A nanobody against a DUF2867 domain-containing protein

The binder covered a patch of a DUF2867 domain-containing protein from Pseudomonadota where helix, strands and loops met, mixing nonpolar side chains with charged ones. All structures and outcomes here came from a structural model, and are plausible but untested predictions.

Target sequence: MRVTVVDSPPETSLLNAYHEAKAYTDGYSLDLPFEVTLAEYVEAFYTTWLFKLERLVLATLVDKPSNDKQAAELAAGERIIFAAWTLEAREADQILMCDFLSKTRSWLMCDGNRMWFGSAIVPKAVHSNGKAYLGIGFHLLIPFHRLYSKALLRAAAQKLIRLNKAH

Starting nanobody: QVQLVQSGGGLVQAGGSLRLSCAASVRDFFFSLMGWYRQAPGKQRELVADILGLDITNYADSGKGRFTISRDNAKNTVYLQMNRLKPEDTAVYYCHAKRRRKGDEDAWGQGTQVTVSS

A model of the two together, with the target as the first chain:
């Protein structure tokens, strides 16, 4: 299973507006050996072993607890607040989540057997030349963010493959 | 065919308030950037306010501190609350939704007259 780096989000993506606004964006895709629905992808993504580690940190250090039922409700379109995120937008094939500080966005999309995961980081200020200012500390953390993003997508794929084999 | 349906507007005395509303007539489609423009007689259409996503707002100087843009993403609706209105705010106000794809055109509302009497 190969994670593909996406240089810019598709024009149809909910992430594209942030890309066009010159926010930092990144994206990744992965092809499964079977088709997946958005609901299946979203539920798997937020219930992987790796994401559950993040959910534990959010529950203990930021007081943003969550459970797997809430992840399933988000996936089914029955919940708009999950852990430290609020649903910003949902379409038939994608969602965009806004963190509780409104600094980052998480984007999930699927199309047949292809899954997408991407992020936006909202700038703190705009430079006088119109370019966004993201802060010096952010640039040092980007490589770790990118590695983590790939790991999250791969963990979701591994979970979906295991679930598919159990049937 | 996206339709932006505006409501609100009308005649108000200086110092008064109005709330404009704009609803997008689409299903399963989200406009990430929406906002309000205005055009006074003899002037060019100018941005009043816009909103990106849930809460990333931008205001023109003419209305900063008096106008508030907000949206309800579940209803695909954007609002402009205009307080402490001045005669200089008299214009036709247009709802705007920015296209998501380069080949598409932006969507515009029909316009609503706001008239502020002294």
């Amino acid at each position: 299973m190969r994670v593909t780096v996406v240089d810019s989000p598709p024009e149809t993506s909910l992430l594209n507006a942030y890309h066009e606004a010159k926010a930092y964006t990144d994206g990744y895709s992965l092809d499964l050996p079977f088709e997946v629905t958005l609901a299946e992808y979203v539920e798997a993504f937020y219930t992987t072993w790796l994401f559950k580690l993040e959910r534990l940190v959010l529950a203990t250090l930021v007081d943003k607890p969550s459970n797997d039922k809430q992840a399933a409700e988000l996936a089914a379109g029955e919940r708009i607040i999950f852990a430290a995120w609020t649903l910003e937008a949902r379409e038939a094939d994608q969602i965009l989540m806004c963190d509780f500080l409104s600094k980052t966005r998480s984007w999930l999309m699927c199309d047949g057997n292809r899954m997408w995961f991407g992020s936006a980081i909202v700038p703190k200020a705009v430079h006088s030349n119109g370019k966004a200012y993201l802060g010096i500390g952010f640039h040092l953390l980007i490589p770790f963010h990118r590695l983590y993003s790939k790991a999250l997508l791969r963990a979701a794929a591994q979970k979906l493959i295991r679930l598919n084999k159990a049937h | 065919q996206v339709q932006l349906v505006q409501s609100g507007g009308g005649l108000v005395q200086a110092g008064g308030s109005l709330r404009l509303s704009c609803a997008a007539s689409v299903r399963d489609f989200f406009f990430s950037l929406m906002g309000w423009y205005r055009q006074a007689p003899g002037k060019q259409r100018e941005l009043v306010a816009d909103i990106l996503g849930l809460d990333i707002t931008n205001y023109a100087d003419s209305g900063k501190g008096r106008f508030t843009i907000s949206r309800d993403n579940a209803k695909n609706t954007v609002y402009l609350q205009m307080n402490r209105l001045k005669p200089e705010d008299t214009a036709v106000y247009y709802c705007h939704a920015k296209r998501r794809r380069k080949g598409d055109e932006d969507a515009w509302g029909q316009g609503t007259q706001v008239t502020v009497s002294s």

Numbering ran sequentially along each chain, without an antibody scheme. Each round mutated the template, the best design so far. The binder's CDR1 initially met the target's Leu14, Ala89 and Glu91, CDR2 spanned Tyr18 and Arg105, and CDR3 lay against the loop at Thr12.

Round 1. G53H+R99K changed the binder's Gly53 in CDR2, which grazed the target's Tyr18 and Glu88, and Arg99 in CDR3, which brushed Glu20. The variant ranked far worse. It could not be placed reliably on the target. Lysine preserved the charge, so crowding by histidine seemed the likelier cause.

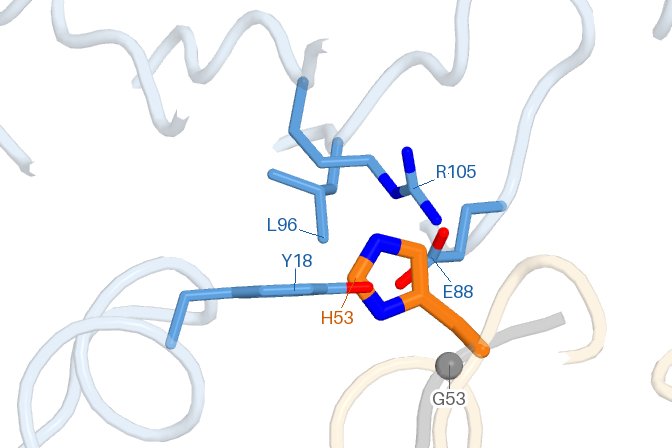
G53H beside target Tyr18 and Glu88, overlaid on the template's pose, with the old side chain gray, the new orange and target residues blue. The close-ups each come from a single predicted structure, whose polar contacts are dashed; the description keeps to bonds found in a majority of the models.

Round 2. L52I+L54I altered two CDR2 leucines: Leu52 rested on the target's Tyr18, and Leu54 on Glu88 and Cys98. The calculation strongly disfavored the pair. The binder shifted, with Ile52 on Ala17 and Tyr18, and Ile54 on Ser102. Isoleucine branches nearer the backbone, which may have distorted the loop.

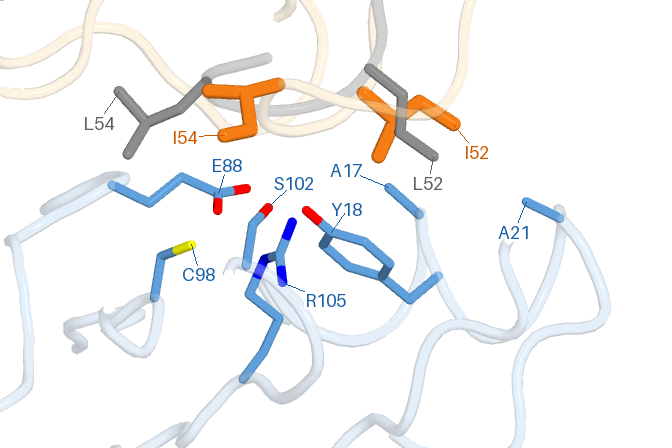
L52I+L54I with target Ala17, Tyr18, Glu88, Cys98 and Ser102.

Round 3. S32I+G53H enlarged the binder's Ser32 in CDR1, barely in reach of the target's Leu14 and Ala17, and Gly53, near Tyr18 and Glu88. This was predicted to diminish binding greatly. No dependable pose emerged, perhaps because these light contacts left little spare room.

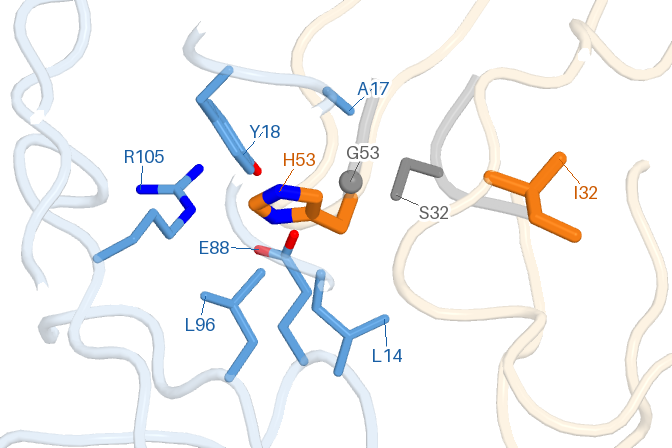
S32I+G53H overlaid on the template's pose, near target Leu14, Ala17, Tyr18 and Glu88.

Round 4. S32H+G53P revisited the same small residues, which skimmed the target's helix and Glu88. The design underperformed badly in silico. Its placement was again uncertain. Histidine added bulk, while proline would have restricted a backbone that glycine left flexible.

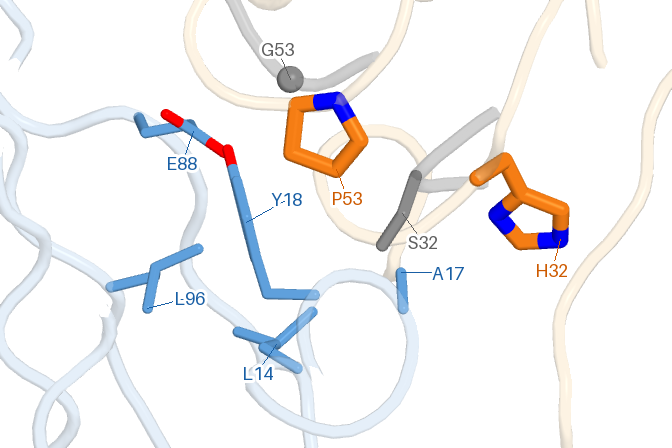
S32H+G53P overlaid on the template's pose, near target Leu14, Tyr18 and Glu88.

Round 5. F29L+R99Q replaced the binder's Phe29 in CDR1 and Arg99, in faint contact with the target's Glu91 and Glu20 respectively. It ranked worse. Leu29 packed on Glu91, while Gln99 found no lasting partner. The pose shifted, and the binder's Phe30 traded Leu14 and Glu91 for Leu87 and Arg90. Losing positive charge near an acidic surface may have contributed.

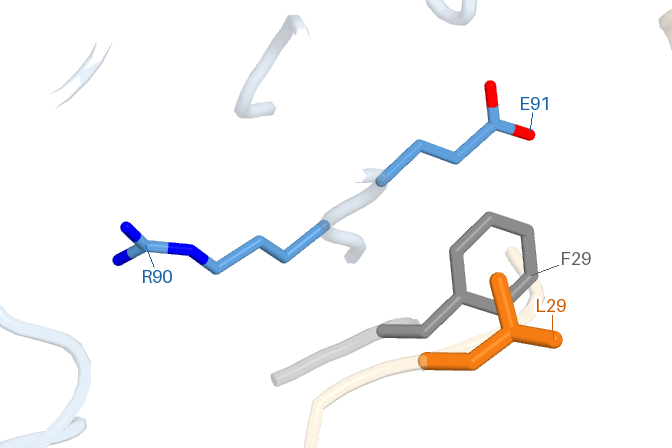
F29L beside target Arg90 and Glu91, with the template overlaid on the new pose.

Round 6. I56T+R100Q changed the binder's Ile56, packed on the target's Tyr18 and Val122, and Arg100, which hydrogen-bonded to the Thr12 backbone and formed a salt bridge with Glu91. A large drop in binding was predicted. Thr56 only grazed Arg105 and Val122, and Gln100 merely brushed Glu11 to Ser13. Giving up nonpolar packing and a charge pair together probably explained it.

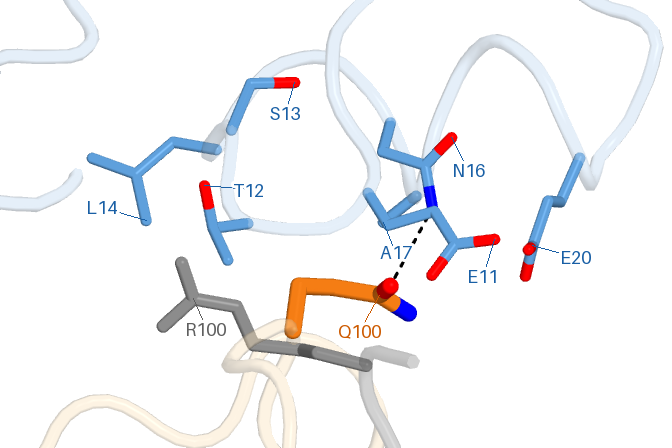
R100Q with target Glu11, Thr12 and Ser13.

Round 7. G53R+I56Q put long polar side chains in place of the binder's Gly53, near the target's Glu88, and Ile56, on Tyr18 and Val122. The result ranked far below the template. No credible pose was found. Arginine might have crowded the loop, and glutamine was likely a poor match for the nonpolar patch.

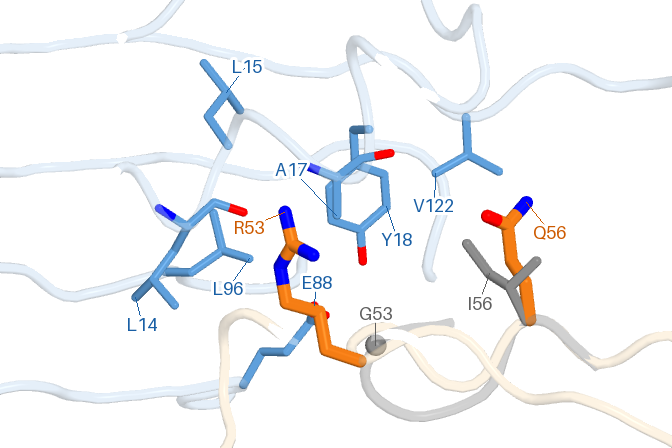
G53R+I56Q overlaid on the template's pose, near target Tyr18, Glu88 and Val122.

Round 8. D28T+R100S mutated the binder's Asp28, marginally touching the target's Glu91, and Arg100, its salt-bridge partner. The calculation disfavored this variant. In a shifted pose, Thr28 grazed Arg90, and Ser100 hydrogen-bonded to the Thr12 backbone, Glu91 and Gln94. Those bonds apparently did not offset the lost charge pair and rearranged packing.

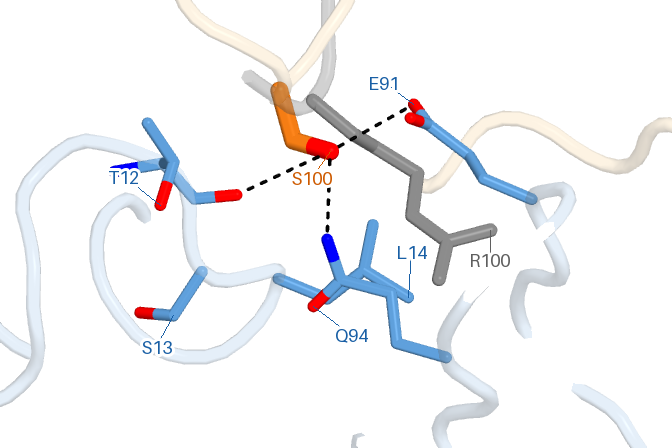
R100S with target Thr12, Glu91 and Gln94, the template overlaid on the new pose.

Round 9. L52D+D55S replaced the binder's Leu52, on the target's Tyr18, and Asp55, which hydrogen-bonded to Ser102 and formed a salt bridge with Arg105. Predicted binding diminished sharply. The model settled on no pose, plausibly because a charge now faced an aromatic ring while Arg105 lost its counterion.

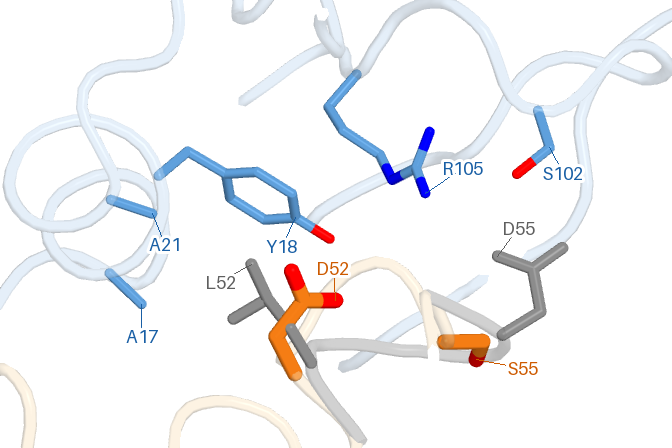
L52D+D55S overlaid on the template's pose, near target Tyr18, Ser102 and Arg105.

Round 10. L54G+R100Y exchanged the binder's Leu54, against the target's Glu88 and Cys98, and Arg100, bonded to Thr12 and Glu91. This design outperformed the template in silico and replaced it. Gly54 made no steady contact, but Tyr100 packed on Ser13, Leu14 and Ala17, its backbone hydrogen-bonding to Glu91. As the pose shifted, the binder's Phe30 left Leu14 for Ile80 and Leu87 and paired backbones with Arg90. Broader packing may have outweighed the lost salt bridge, though neither mutation was tested alone.

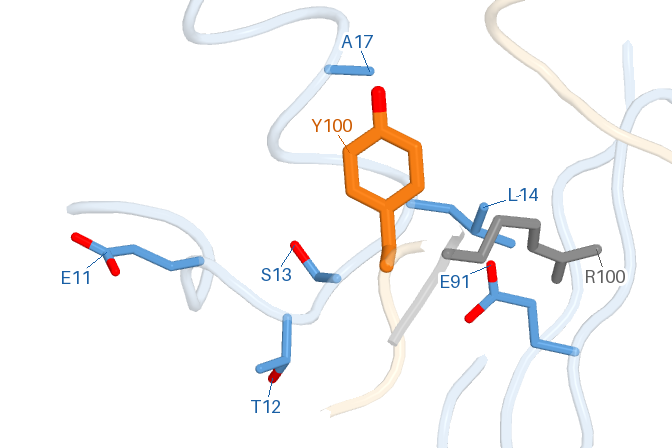
R100Y with target Ser13, Leu14, Ala17 and Glu91, the previous template overlaid on the new pose.

Round 11. N58A+Y100R, made on the new template, changed the binder's Asn58, without a steady target contact, and Tyr100, on Ser13, Leu14 and Ala17. It ranked worse. Arg100 covered similar ground and added a salt bridge to Glu20, so the contacts did not explain the decline. The ring may have fitted better, or Asn58 may have supported CDR2.

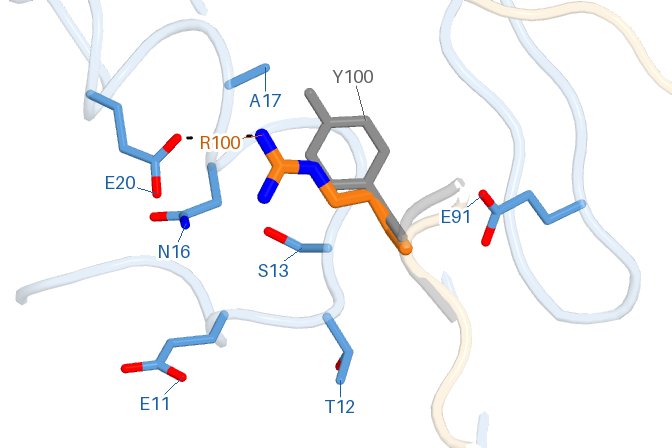
Y100R with target Thr12, Ser13, Ala17, Glu20 and Glu91.

Round 12. L52M+R99N altered the binder's Leu52, now on the target's Ala17 and Tyr18, and Arg99, just reaching Glu91. The pair was heavily disfavored by the calculation. Both replacements kept those contacts, although the binder's Arg101 lost Asp93 and Lys102 gained Thr12. Such small changes left the size of the decline unexplained.

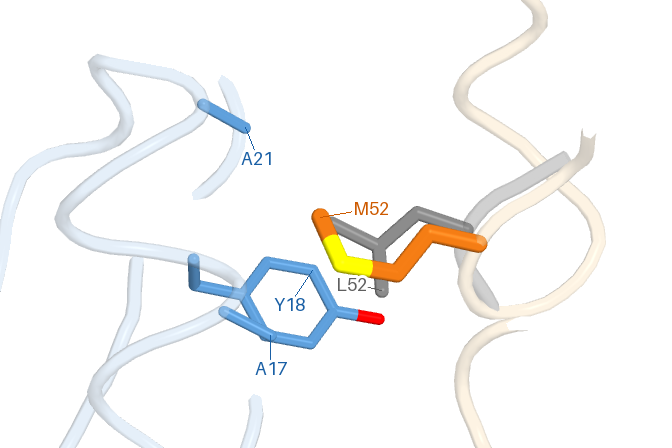
L52M with target Ala17, Tyr18 and Ala21.

Round 13. F29V+S32R replaced the binder's Phe29, now packed on the target's Glu91, and Ser32, now hydrogen-bonded to Glu88. The variant underperformed by a wide margin in silico. Val29 lost contact, Arg32 lay on Ala17, and the binder's Phe30 lost Ile80 and its backbone bond with Arg90. The long arginine may have pushed CDR1 out of position.

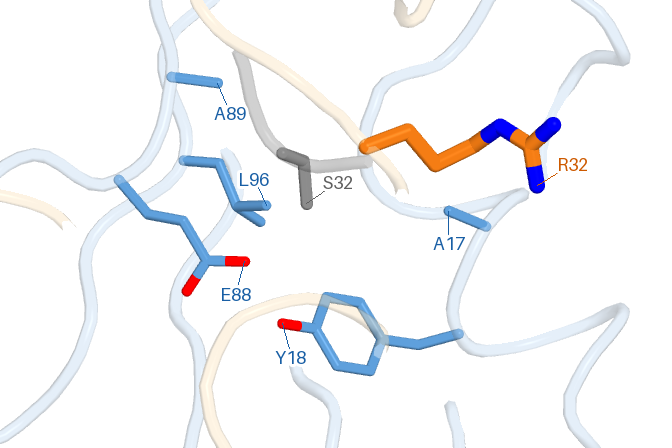
S32R with target Ala17, Tyr18 and Glu88.

Round 14. S32Y+L33P changed the binder's Ser32, bonded to the target's Glu88, and Leu33, which had no regular partner on the target. It ranked much worse. The complex had no trustworthy arrangement. Tyrosine may have been too large, and proline could have disturbed the binder's own fold.

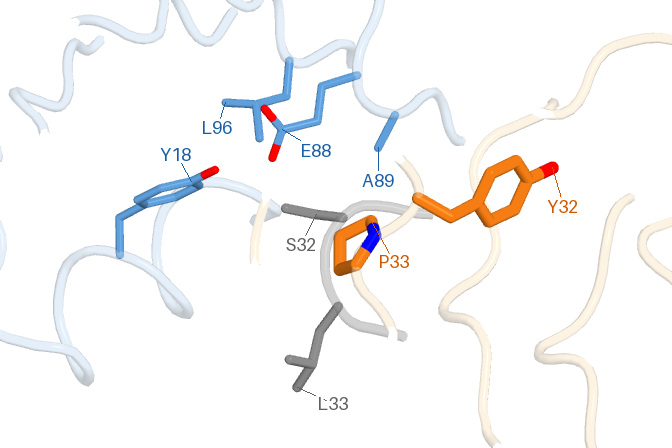
S32Y+L33P with target Tyr18, Glu88 and Ala89.

Round 15. D28E+F29G mutated the binder's Asp28, now clear of the target, and Phe29, resting on Glu91. The change was predicted to boost binding and was carried forward. Neither new residue made steady contact, but the binder's Arg101 gained packing on Glu91. Removing the ring may have made room or relaxed CDR1, although Glu28 could also have contributed.

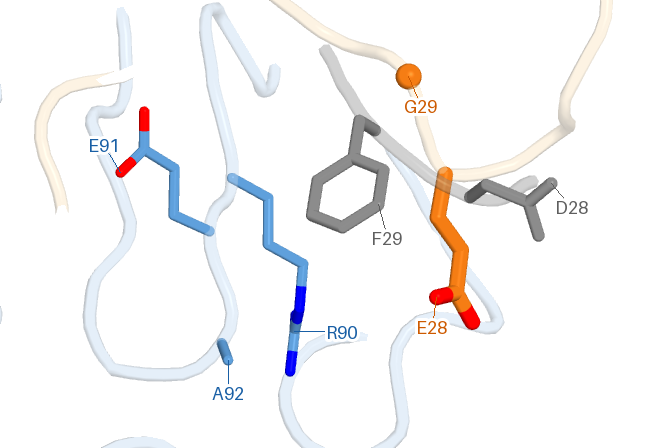
D28E+F29G with target Arg90, Glu91 and Ala92.

Round 16. R99Y+Y100S changed the updated template's Arg99, grazing the target's Glu91, and Tyr100, which covered Thr12, Ser13, Leu14 and Ala17. The calculation disfavored it strongly. No reliable pose remained. Serine probably could not replace the ring's packing, and a positive charge was also gone.

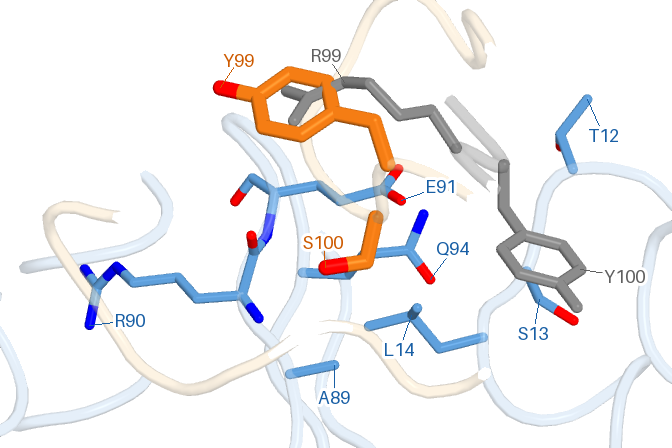
R99Y+Y100S overlaid on the template's pose, near target Thr12, Leu14 and Glu91.

Round 17. F31S+S32Y replaced the binder's Phe31, lightly touching the target's Glu88 and Ala89, and Ser32, packed and hydrogen-bonded against Glu88. This ranked far worse. The binder adopted a different pose, with Ser31 brushing Glu88 and Tyr32 on Ile80, Leu87 and Glu88. Tyrosine seemingly took over the site that had held Phe30.

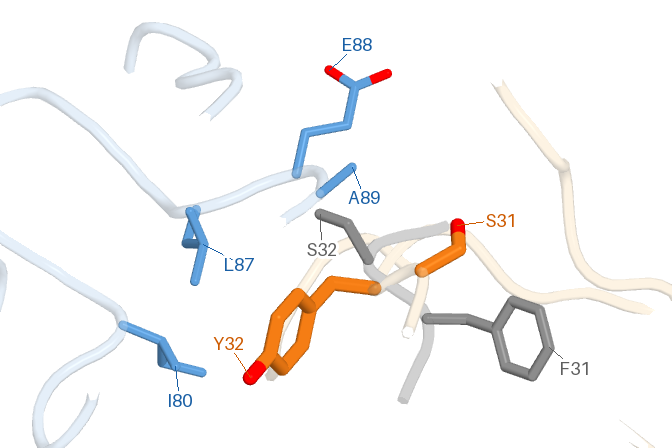
F31S+S32Y with target Ile80, Leu87 and Glu88, the template overlaid on the new pose.

Round 18. F30N+S32D changed the binder's Phe30, on the target's Ile80, Leu87 and Ala89, and Ser32, bonded to Glu88. Binding was predicted to diminish severely. The binder could not be positioned with confidence. Asparagine presumably gave up nonpolar packing, while aspartate risked repelling Glu88.

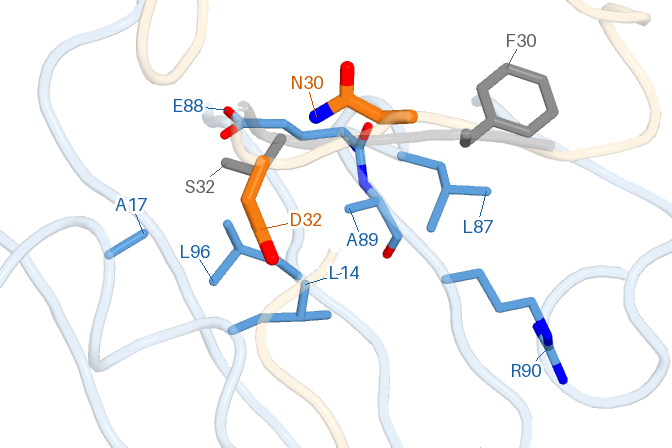
F30N+S32D overlaid on the template's pose, near target Leu87, Glu88 and Ala89.

The best design came from round 15 and carried D28E+F29G+L54G+R100Y. It ranked far better than the start, with a confidently predicted interface.

Final nanobody: QVQLVQSGGGLVQAGGSLRLSCAASVREGFFSLMGWYRQAPGKQRELVADILGGDITNYADSGKGRFTISRDNAKNTVYLQMNRLKPEDTAVYYCHAKRYRKGDEDAWGQGTQVTVSS

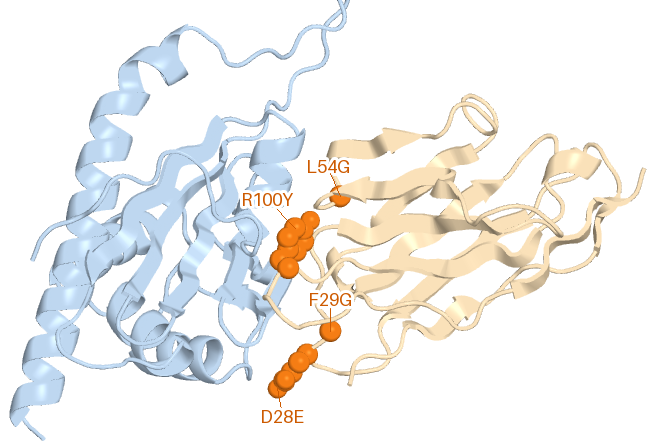
The final complex, with the target pale blue, the binder pale orange and side chains differing from the start as orange spheres.

The predictions favored aromatic rings at two binder positions: Phe30 on the target's Ile80, Leu87 and Ala89, and Tyr100 on Thr12 to Leu14 and Ala17. In CDR2 they favored nonpolar Leu52 and Ile56 around the target's Tyr18, with acidic Asp55 facing Ser102 and Arg105. The binder's small Ser32 hydrogen-bonded to Glu88, and Arg101 lay along Glu91 to Asp93. The binder's Asp104 remained near Glu91, a possible repulsion that no mutation addressed directly.

Because mutations came in pairs, these preferences remained inferences. The calculation favored designs with glycine at binder positions 29 and 54. It disfavored every variant that enlarged Ser32 or Gly53, replaced Leu52 or Arg99, or put a polar side chain at position 30 or 56.